# A nanobody against Wag31, one mutation at a time

The target was the cell wall synthesis protein Wag31 from Actinomycetes.

Target sequence: MRDGRDGARGFGGGLTADDIRDVAFGKPPLGRSGYAQDAVDAFLDRIEGEFRSGRFTLTAADIREIAFARPRFGRRGYNEEEVDAFLDLIETEIRRRGGR

Starting nanobody, numbered sequentially along the chain: QVQLVESGGALVQPGGSLRLSCAASGFVSDIISMRWYRQAPGKEREWVAAINYFDGRTTYEDSVKGRFTISRDDARNTVYLQMNSLKPEDTAVYYCAAVTVRWLPSSRRLVIYAHWGQGTQVTVSS

The two are predicted to dock like this:
Amino acid sequence: MRDGRDGARGFGGGLTADDIRDVAFGKPPLGRSGYAQDAVDAFLDRIEGEFRSGRFTLTAADIREIAFARPRFGRRGYNEEEVDAFLDLIETEIRRRGGR
Amino acid sequence: QVQLVESGGALVQPGGSLRLSCAASGFVSDIISMRWYRQAPGKEREWVAAINYFDGRTTYEDSVKGRFTISRDDARNTVYLQMNSLKPEDTAVYYCAAVTVRWLPSSRRLVIYAHWGQGTQVTVSS
């Protein structure tokens, strides 16, 4: 589970592997189950690794097209809108680094 | 800390056009994305469009692509949804969402948080 880090800092310098490691998402709104936490965490762990190594096998299209499972019955996932917006940041950063 | 007010919802005929507005106030400098969602009666809320505040990229759900356009006016802290070629299936309450990012040093968190407006009703019917 991602619990994030404190700090006021801008994103003008780009997204880093540490930002991906440190991100935290809230709960889904009432009536929504959200995205399964383990699915989101696994995907972000892969992305973090690619950002650290500088070797990208994931493309901007892969980020845009990812689909996450719903949580198992009775579990609450991550807020979908927050995850989706963070994926948009990742997509922008992959393109900025010359990704495909 | 961010407050959103949607406006512009109305009753309109099929094929018509409508422009929704979402005015943001409060700590607007933390916003990284503005997004539109809609919820039709008896259905779950669904994403419609987004604008990325870093690079200005816009994205759209497939059923509205080519008909709807999201845009922003930074001077007014407002985003718009221009809706053309409206269909009865576009009938819904439309919600604006602002997504903010904040680094919290005391807990070492990069917090992504969604703020929601109250919604504006769009009805497409003859």
């Amino acid at each position: 589970m991602r619990d994030g880090r404190d700090g006021a800092r801008g994103f003008g310098g780009g997204l880093t592997a540490d930002d991906i490691r440190d991100v935290a998402f809230g709960k889904p709104p009432l009536g929504r189950s959200g995205y399964a936490q383990d699915a989101v965490d696994a995907f972000l762990d892969r992305i973090e690794g690619e950002f650290r190594s500088g070797r990208f096998t994931l493309t901007a299209a892969d980020i845009r097209e990812i689909a996450f499972a719903r949580p198992r019955f009775g579990r609450r996932g991550y807020n979908e809108e927050e995850v989706d917006a963070f994926l948009d940041l990742i997509e922008t950063e992959i393109r900025r680094r010359g990704g495909r | 800390q961010v407050q959103l007010v949607e406006s512009g919802g109305a009753l309109v005929q099929p094929g018509g056009s409508l422009r929704l507005s979402c005015a943001a106030s409060g700590f607007v400098s933390d916003i990284i994305s503005m997004r539109w969602y809609r919820q039709a009666p008896g259905k779950e809320r669904e994403w419609v469009a987004a604008i990325n505040y870093f690079d200005g990229r816009t994205t759209y759900e497939d059923s509205v692509k080519g008909r709807f356009t999201i845009s922003r006016d930074d001077a007014r802290n407002t985003v718009y949804l221009q809706m053309n070629s409206l269909k009865p299936e576009d009938t819904a309450v439309y919600y604006c969402a602002a997504v903010t990012v904040r680094w919290l040093p005391s807990s070492r968190r990069l917090v992504i948080y969604a703020h929601w407006g109250q919604g504006t009703q769009v009805t497409v019917s003859s």

Binding was never measured; all structures and outcomes here are computed predictions.

## CDR3 and the target's N-terminal loop

With the binder mutation Pro105→Tyr, the starting design remained the better predicted binder. This CDR3 proline had only grazed target Asp6, Gly7 and Ala8, yet the tyrosine variant could not be placed reliably on the target. Proline restricts the backbone, so its contribution may have been loop shape.

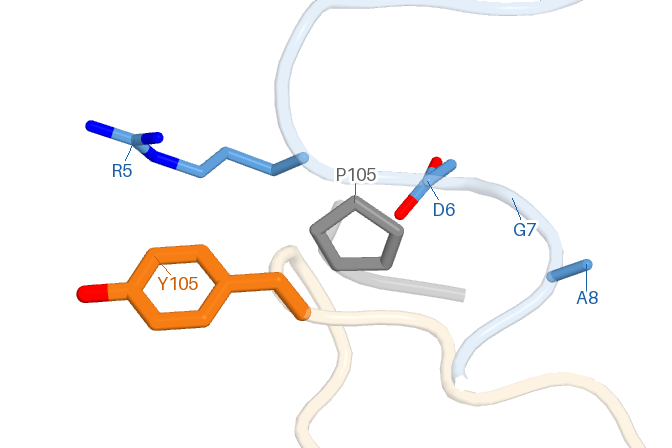
Pro105→Tyr, with the old side chain gray, the new one orange, and target Arg5, Asp6, Gly7 and Ala8 blue. Dashes in these pictures mark polar contacts in a single prediction; the description keeps to bonds found in a majority of the models.

The prediction for Ser106→Gly was a setback. The serine had no persistent target contact, and with glycine the binding mode became uncertain. Contacts did not explain this, although glycine may have loosened CDR3.

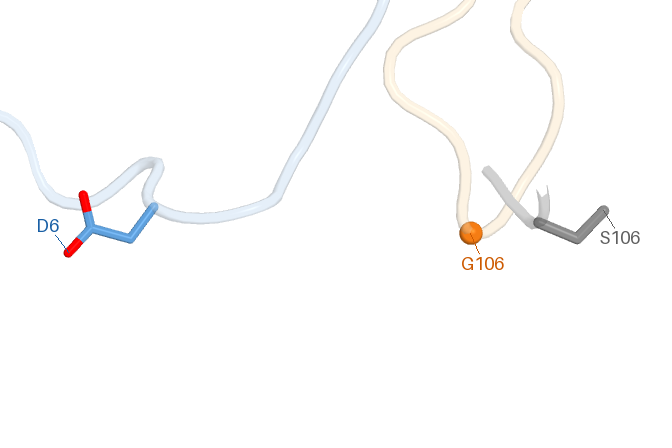
Ser106→Gly near target Asp6.

In the modelled complex, Trp103→Phe reduced affinity. The tryptophan had rested against target Ala8, Arg9 and Asp22, whereas the variant had no well-defined placement. Phenylalanine's smaller ring perhaps could not span the same surface.

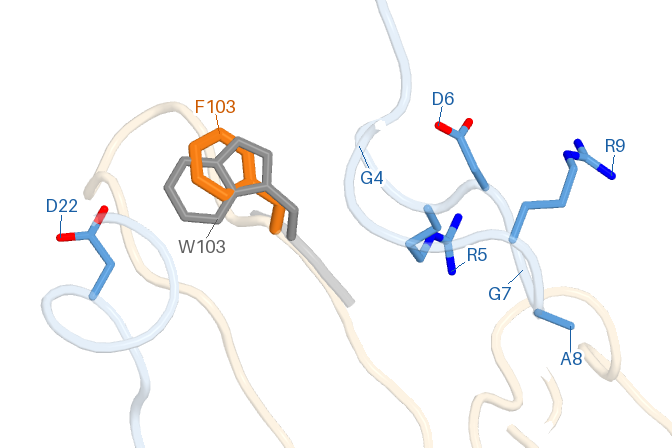
Trp103→Phe with target Gly4 through Arg9 and Asp22.

## CDR2 and CDR3 along the target's helices and loops

Asp55→Gly left the nanobody a weaker predicted binder. This CDR2 aspartate had packed against target Thr92 and hydrogen-bonded to it. Glycine has no side chain for either role, and the complex became uncertain.

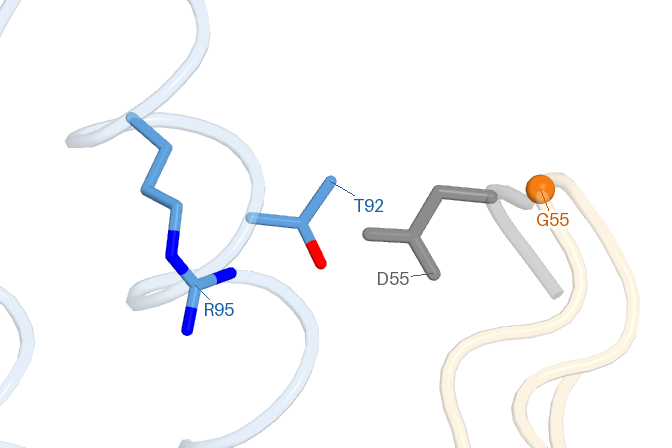
Asp55→Gly laid onto the earlier design's pose, near target Thr92 and Arg95.

Against Ile112→Arg, the starting design was by far the better predicted binder. In CDR3, the isoleucine had nestled among target Val23, Phe25, Glu82 and Phe86, with a backbone hydrogen bond to target Ala24. No reliable arrangement emerged with arginine, suggesting that this largely hydrophobic patch could not accommodate a long, charged side chain.

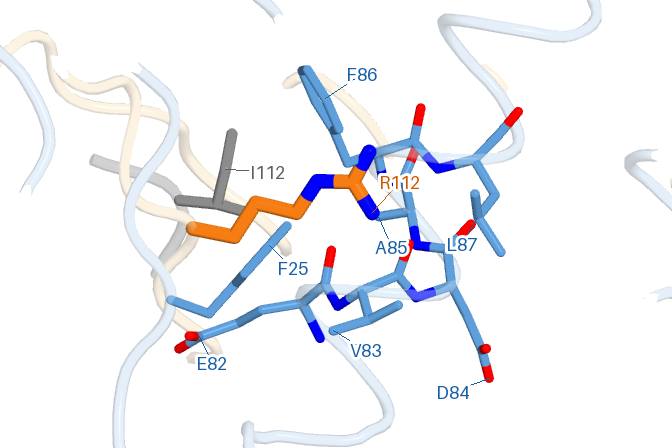
Ile112→Arg laid onto the earlier design's pose, with target Phe25 and Glu82 through Leu87.

Leu104→Thr amounted to a predicted setback. The CDR3 leucine had made no lasting contact with the target, yet the threonine variant lacked a dependable placement. The contacts offered no explanation.

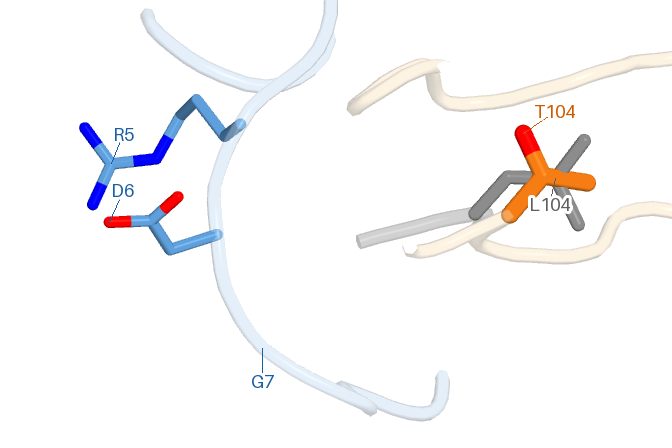
Leu104→Thr near target Arg5, Asp6 and Gly7.

Asp55→Asn lowered the expected affinity. Asparagine keeps roughly the size of aspartate and can still form hydrogen bonds, but the complex became too uncertain to trace the contact with target Thr92. In this background, the charged carboxylate may have been the better hydrogen-bond acceptor.

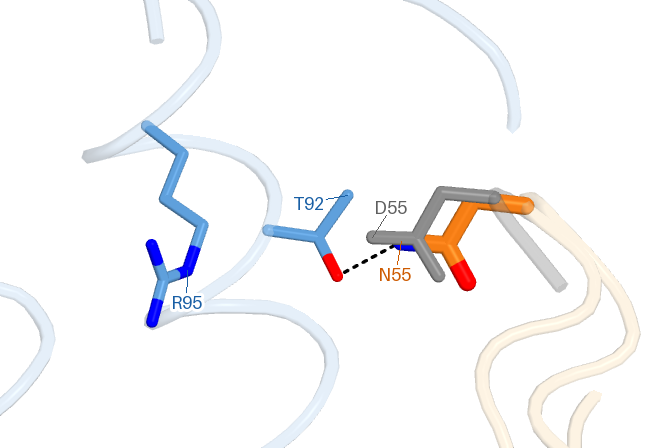
Asp55→Asn beside target Thr92 and Arg95.

Asp55→Gln made the modelled binding weaker. The aspartate's contact with target Thr92 gave way to an unresolved binding mode. A longer neutral amide apparently could not stand in for it in the starting design.

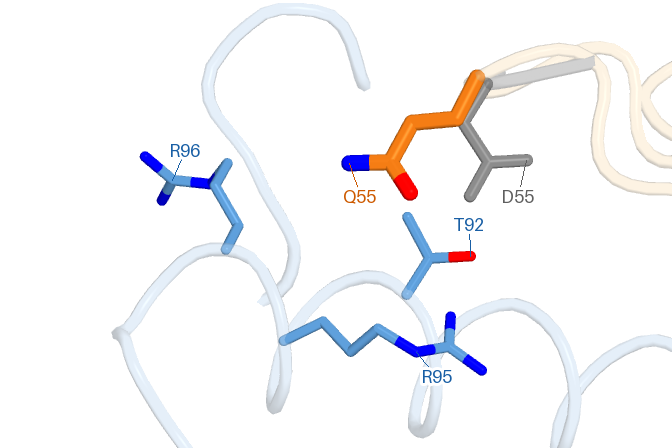
Asp55→Gln laid onto the earlier design's pose, near target Thr92, Arg95 and Arg96.

With Pro105→His, the starting design stayed ahead in predicted binding. The proline's light touch on target Asp6, Gly7 and Ala8 was replaced by no clear arrangement. As with tyrosine, lost backbone restraint was a plausible cause.

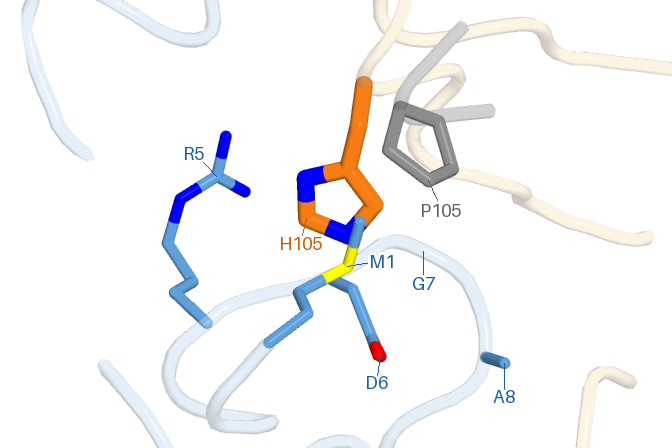
Pro105→His with target Met1 and Arg5 through Ala8.

## Around target Glu82 and Phe11

The prediction for Tyr113→Arg was a large improvement. The CDR3 tyrosine had brushed target Glu82; arginine lightly reached target Ala24, Phe25 and Gly26 as well, and the binder shifted on the target. A positive charge near the glutamate may have helped, although such faint contacts hardly explained so large a gain. This variant became the best design so far.

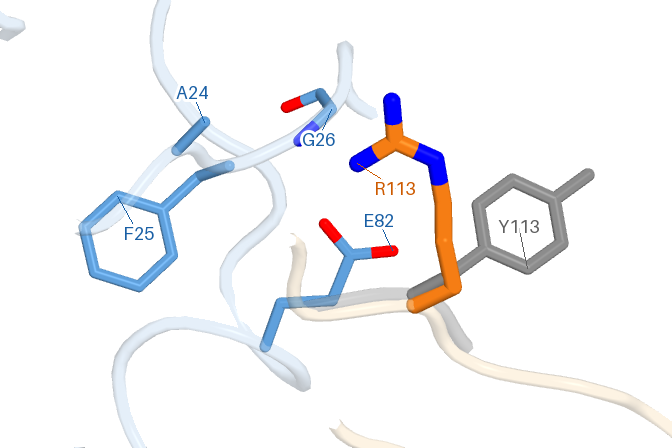
Tyr113→Arg near target Ala24, Phe25, Gly26 and Glu82.

Added to that design, Val101→Ala enhanced the computed affinity. Both side chains packed against target Phe11. Elsewhere in CDR3, binder Arg109 gained packing against target Asp22 and hydrogen bonds to the backbone of target Asp22 and Val23. The smaller residue may have let the loop settle differently, and it was carried forward.

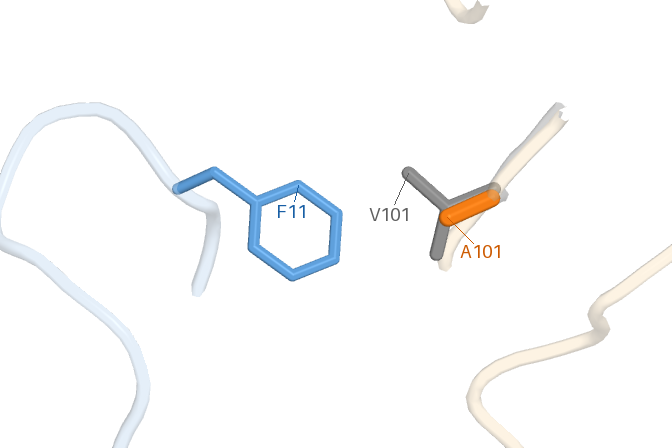
Val101→Ala beside target Phe11.

Phe54→Val left the nanobody a stronger predicted binder. Valine preserved this CDR2 position's packing against target Phe11 and Leu89. Binder Arg57 gained packing against target Glu91 and a hydrogen bond to target Thr92, and binder Trp103 gained a backbone hydrogen bond with target Gly7, while binder Arg109 stopped packing against target Asp22. A compact hydrophobic residue perhaps let other residues approach more closely. The mutation joined Tyr113→Arg + Val101→Ala in the best design so far.

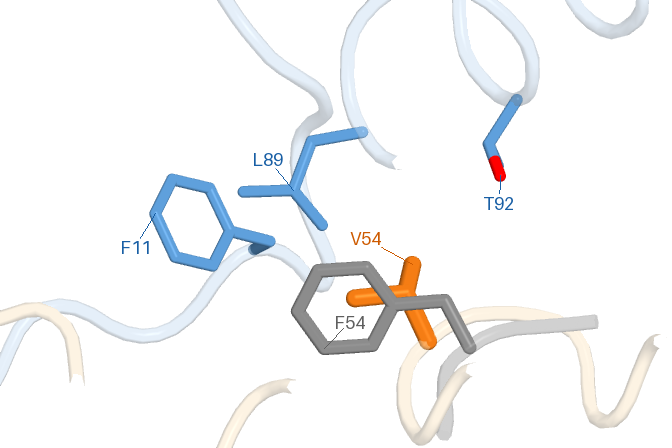
Phe54→Val with target Phe11, Leu89 and Thr92.

Against Ile112→Asn, the best design so far remained much the better predicted binder. The isoleucine's fit among target Val23, Phe25, Glu82 and Phe86 gave way to an uncertain complex. Asparagine is close to isoleucine in size, so this result and the arginine variant together pointed to a need for nonpolar character.

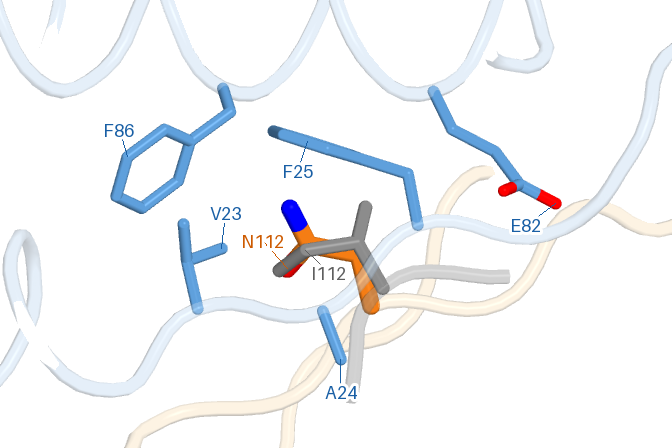
Ile112→Asn laid onto the earlier design's pose, with target Val23, Ala24, Phe25, Glu82 and Phe86.

## The target's polar and charged surfaces

Asp55→Gln, now made in the best design so far, was predicted to be neutral. Glutamine still packed against target Thr92 but lacked the hydrogen bond. Binder Arg57 also lost its hydrogen bond to that threonine, and target Asp88 traded a salt bridge with binder Arg35 for a hydrogen bond with binder Asn52. The same mutation had hurt the starting design, so the revised interface may have depended less on this position. Aspartate was retained.

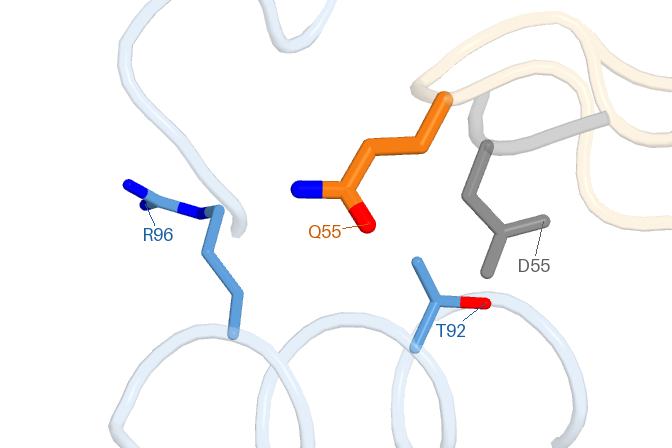
Asp55→Gln near target Thr92 and Arg96.

In the modelled complex, Leu110→Lys sharply reduced affinity. The CDR3 leucine had lain against target Arg9 and Asp19, its backbone hydrogen-bonded to that of target Asp22 and Ala24. Lysine packed only against target Asp22, and the binder sat differently. Despite the nearby acidic residues, leucine's packing probably held the backbone pairing in place better than a positive charge could.

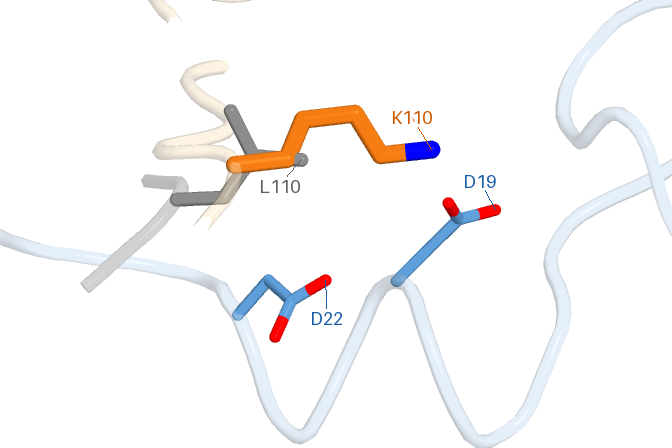
Leu110→Lys with the old binder laid onto the new pose, beside target Asp19 and Asp22.

Arg108→Asp left an about equally good predicted binder and was not kept. The CDR3 arginine had skimmed target Asp22, and aspartate skimmed target Arg2 and Asp22. Tolerance of a charge reversal suggested a peripheral position.

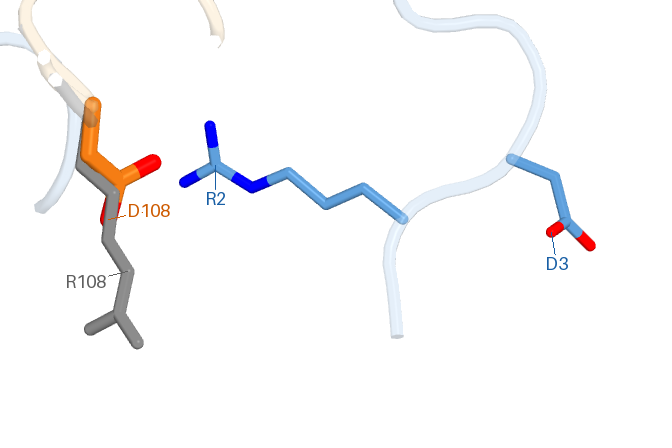
Arg108→Asp near target Arg2 and Asp3.

With Arg102→Thr, the best design so far was roughly matched in predicted binding. The CDR3 arginine had packed against target Gly7, while threonine made no stable contact. Binder Trp103 also lost its backbone hydrogen bond with that glycine, and binder Leu110 its packing against target Arg9. These contacts seemed dispensable here, but the mutation was not carried forward.

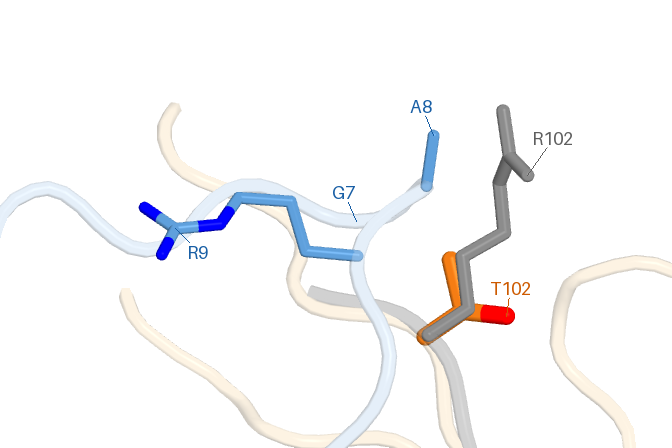
Arg102→Thr near target Gly7, Ala8 and Arg9.

Arg57→Glu came out as a neutral change in the predictions and was not adopted. The CDR2 arginine had packed and formed a salt bridge with target Glu91 and hydrogen-bonded to target Thr92, but lay near the like charge of target Arg95. Glutamate reversed the pattern, pairing with target Arg95 while facing target Glu91. Each charge met both attraction and repulsion, which plausibly evened the result.

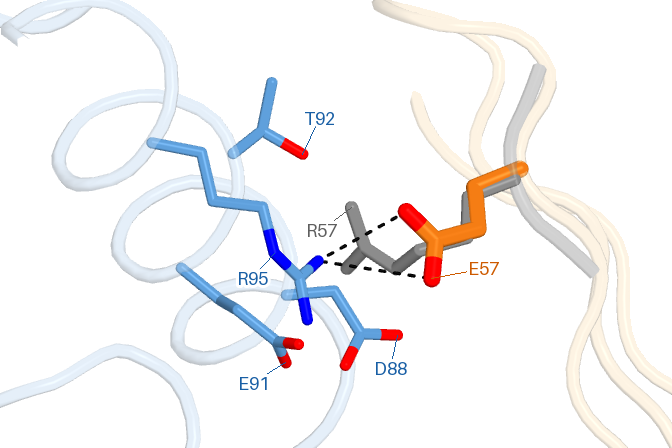
Arg57→Glu with target Asp88, Glu91, Thr92 and Arg95.

## The interface as a whole

The best design overall carried Phe54→Val + Val101→Ala + Tyr113→Arg. It was predicted to bind far better than the start, with a confidently modelled interface.

Final sequence: QVQLVESGGALVQPGGSLRLSCAASGFVSDIISMRWYRQAPGKEREWVAAINYVDGRTTYEDSVKGRFTISRDDARNTVYLQMNSLKPEDTAVYYCAAVTARWLPSSRRLVIRAHWGQGTQVTVSS

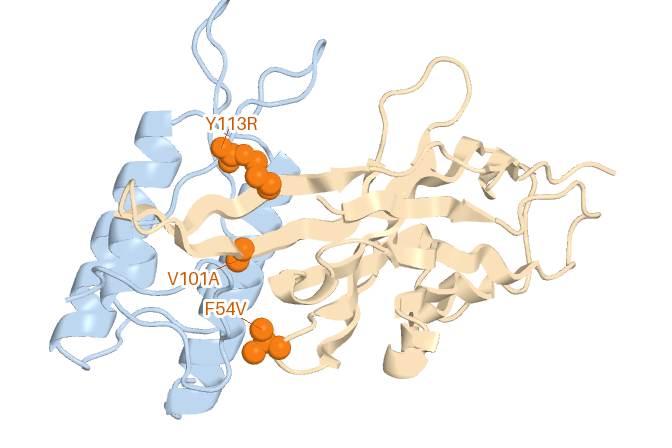
The final complex, with the target pale blue, the binder pale orange, and side chains that differ from the start as orange spheres.

The predictions favored hydrophobic anchors in CDR3: binder Ile112 against target Val23, Phe25 and Phe86, and binder Leu110 where the two backbones paired. Polar or charged replacements there caused the largest predicted losses and were the main changes to avoid. Arginine was preferred to tyrosine at binder position 113, and compact nonpolar side chains at binder positions 54 and 101, beside target Phe11.

In the starting design, the predictions also favored keeping the binder's broad Trp103 ring and the following Leu104, Pro105 and Ser106, even where direct contact was scant. Binder Asp55 was the safest partner for target Thr92, although glutamine was tolerated later. Binder positions 57, 102 and 108 were more permissive, each accepting a change of charge with little predicted effect.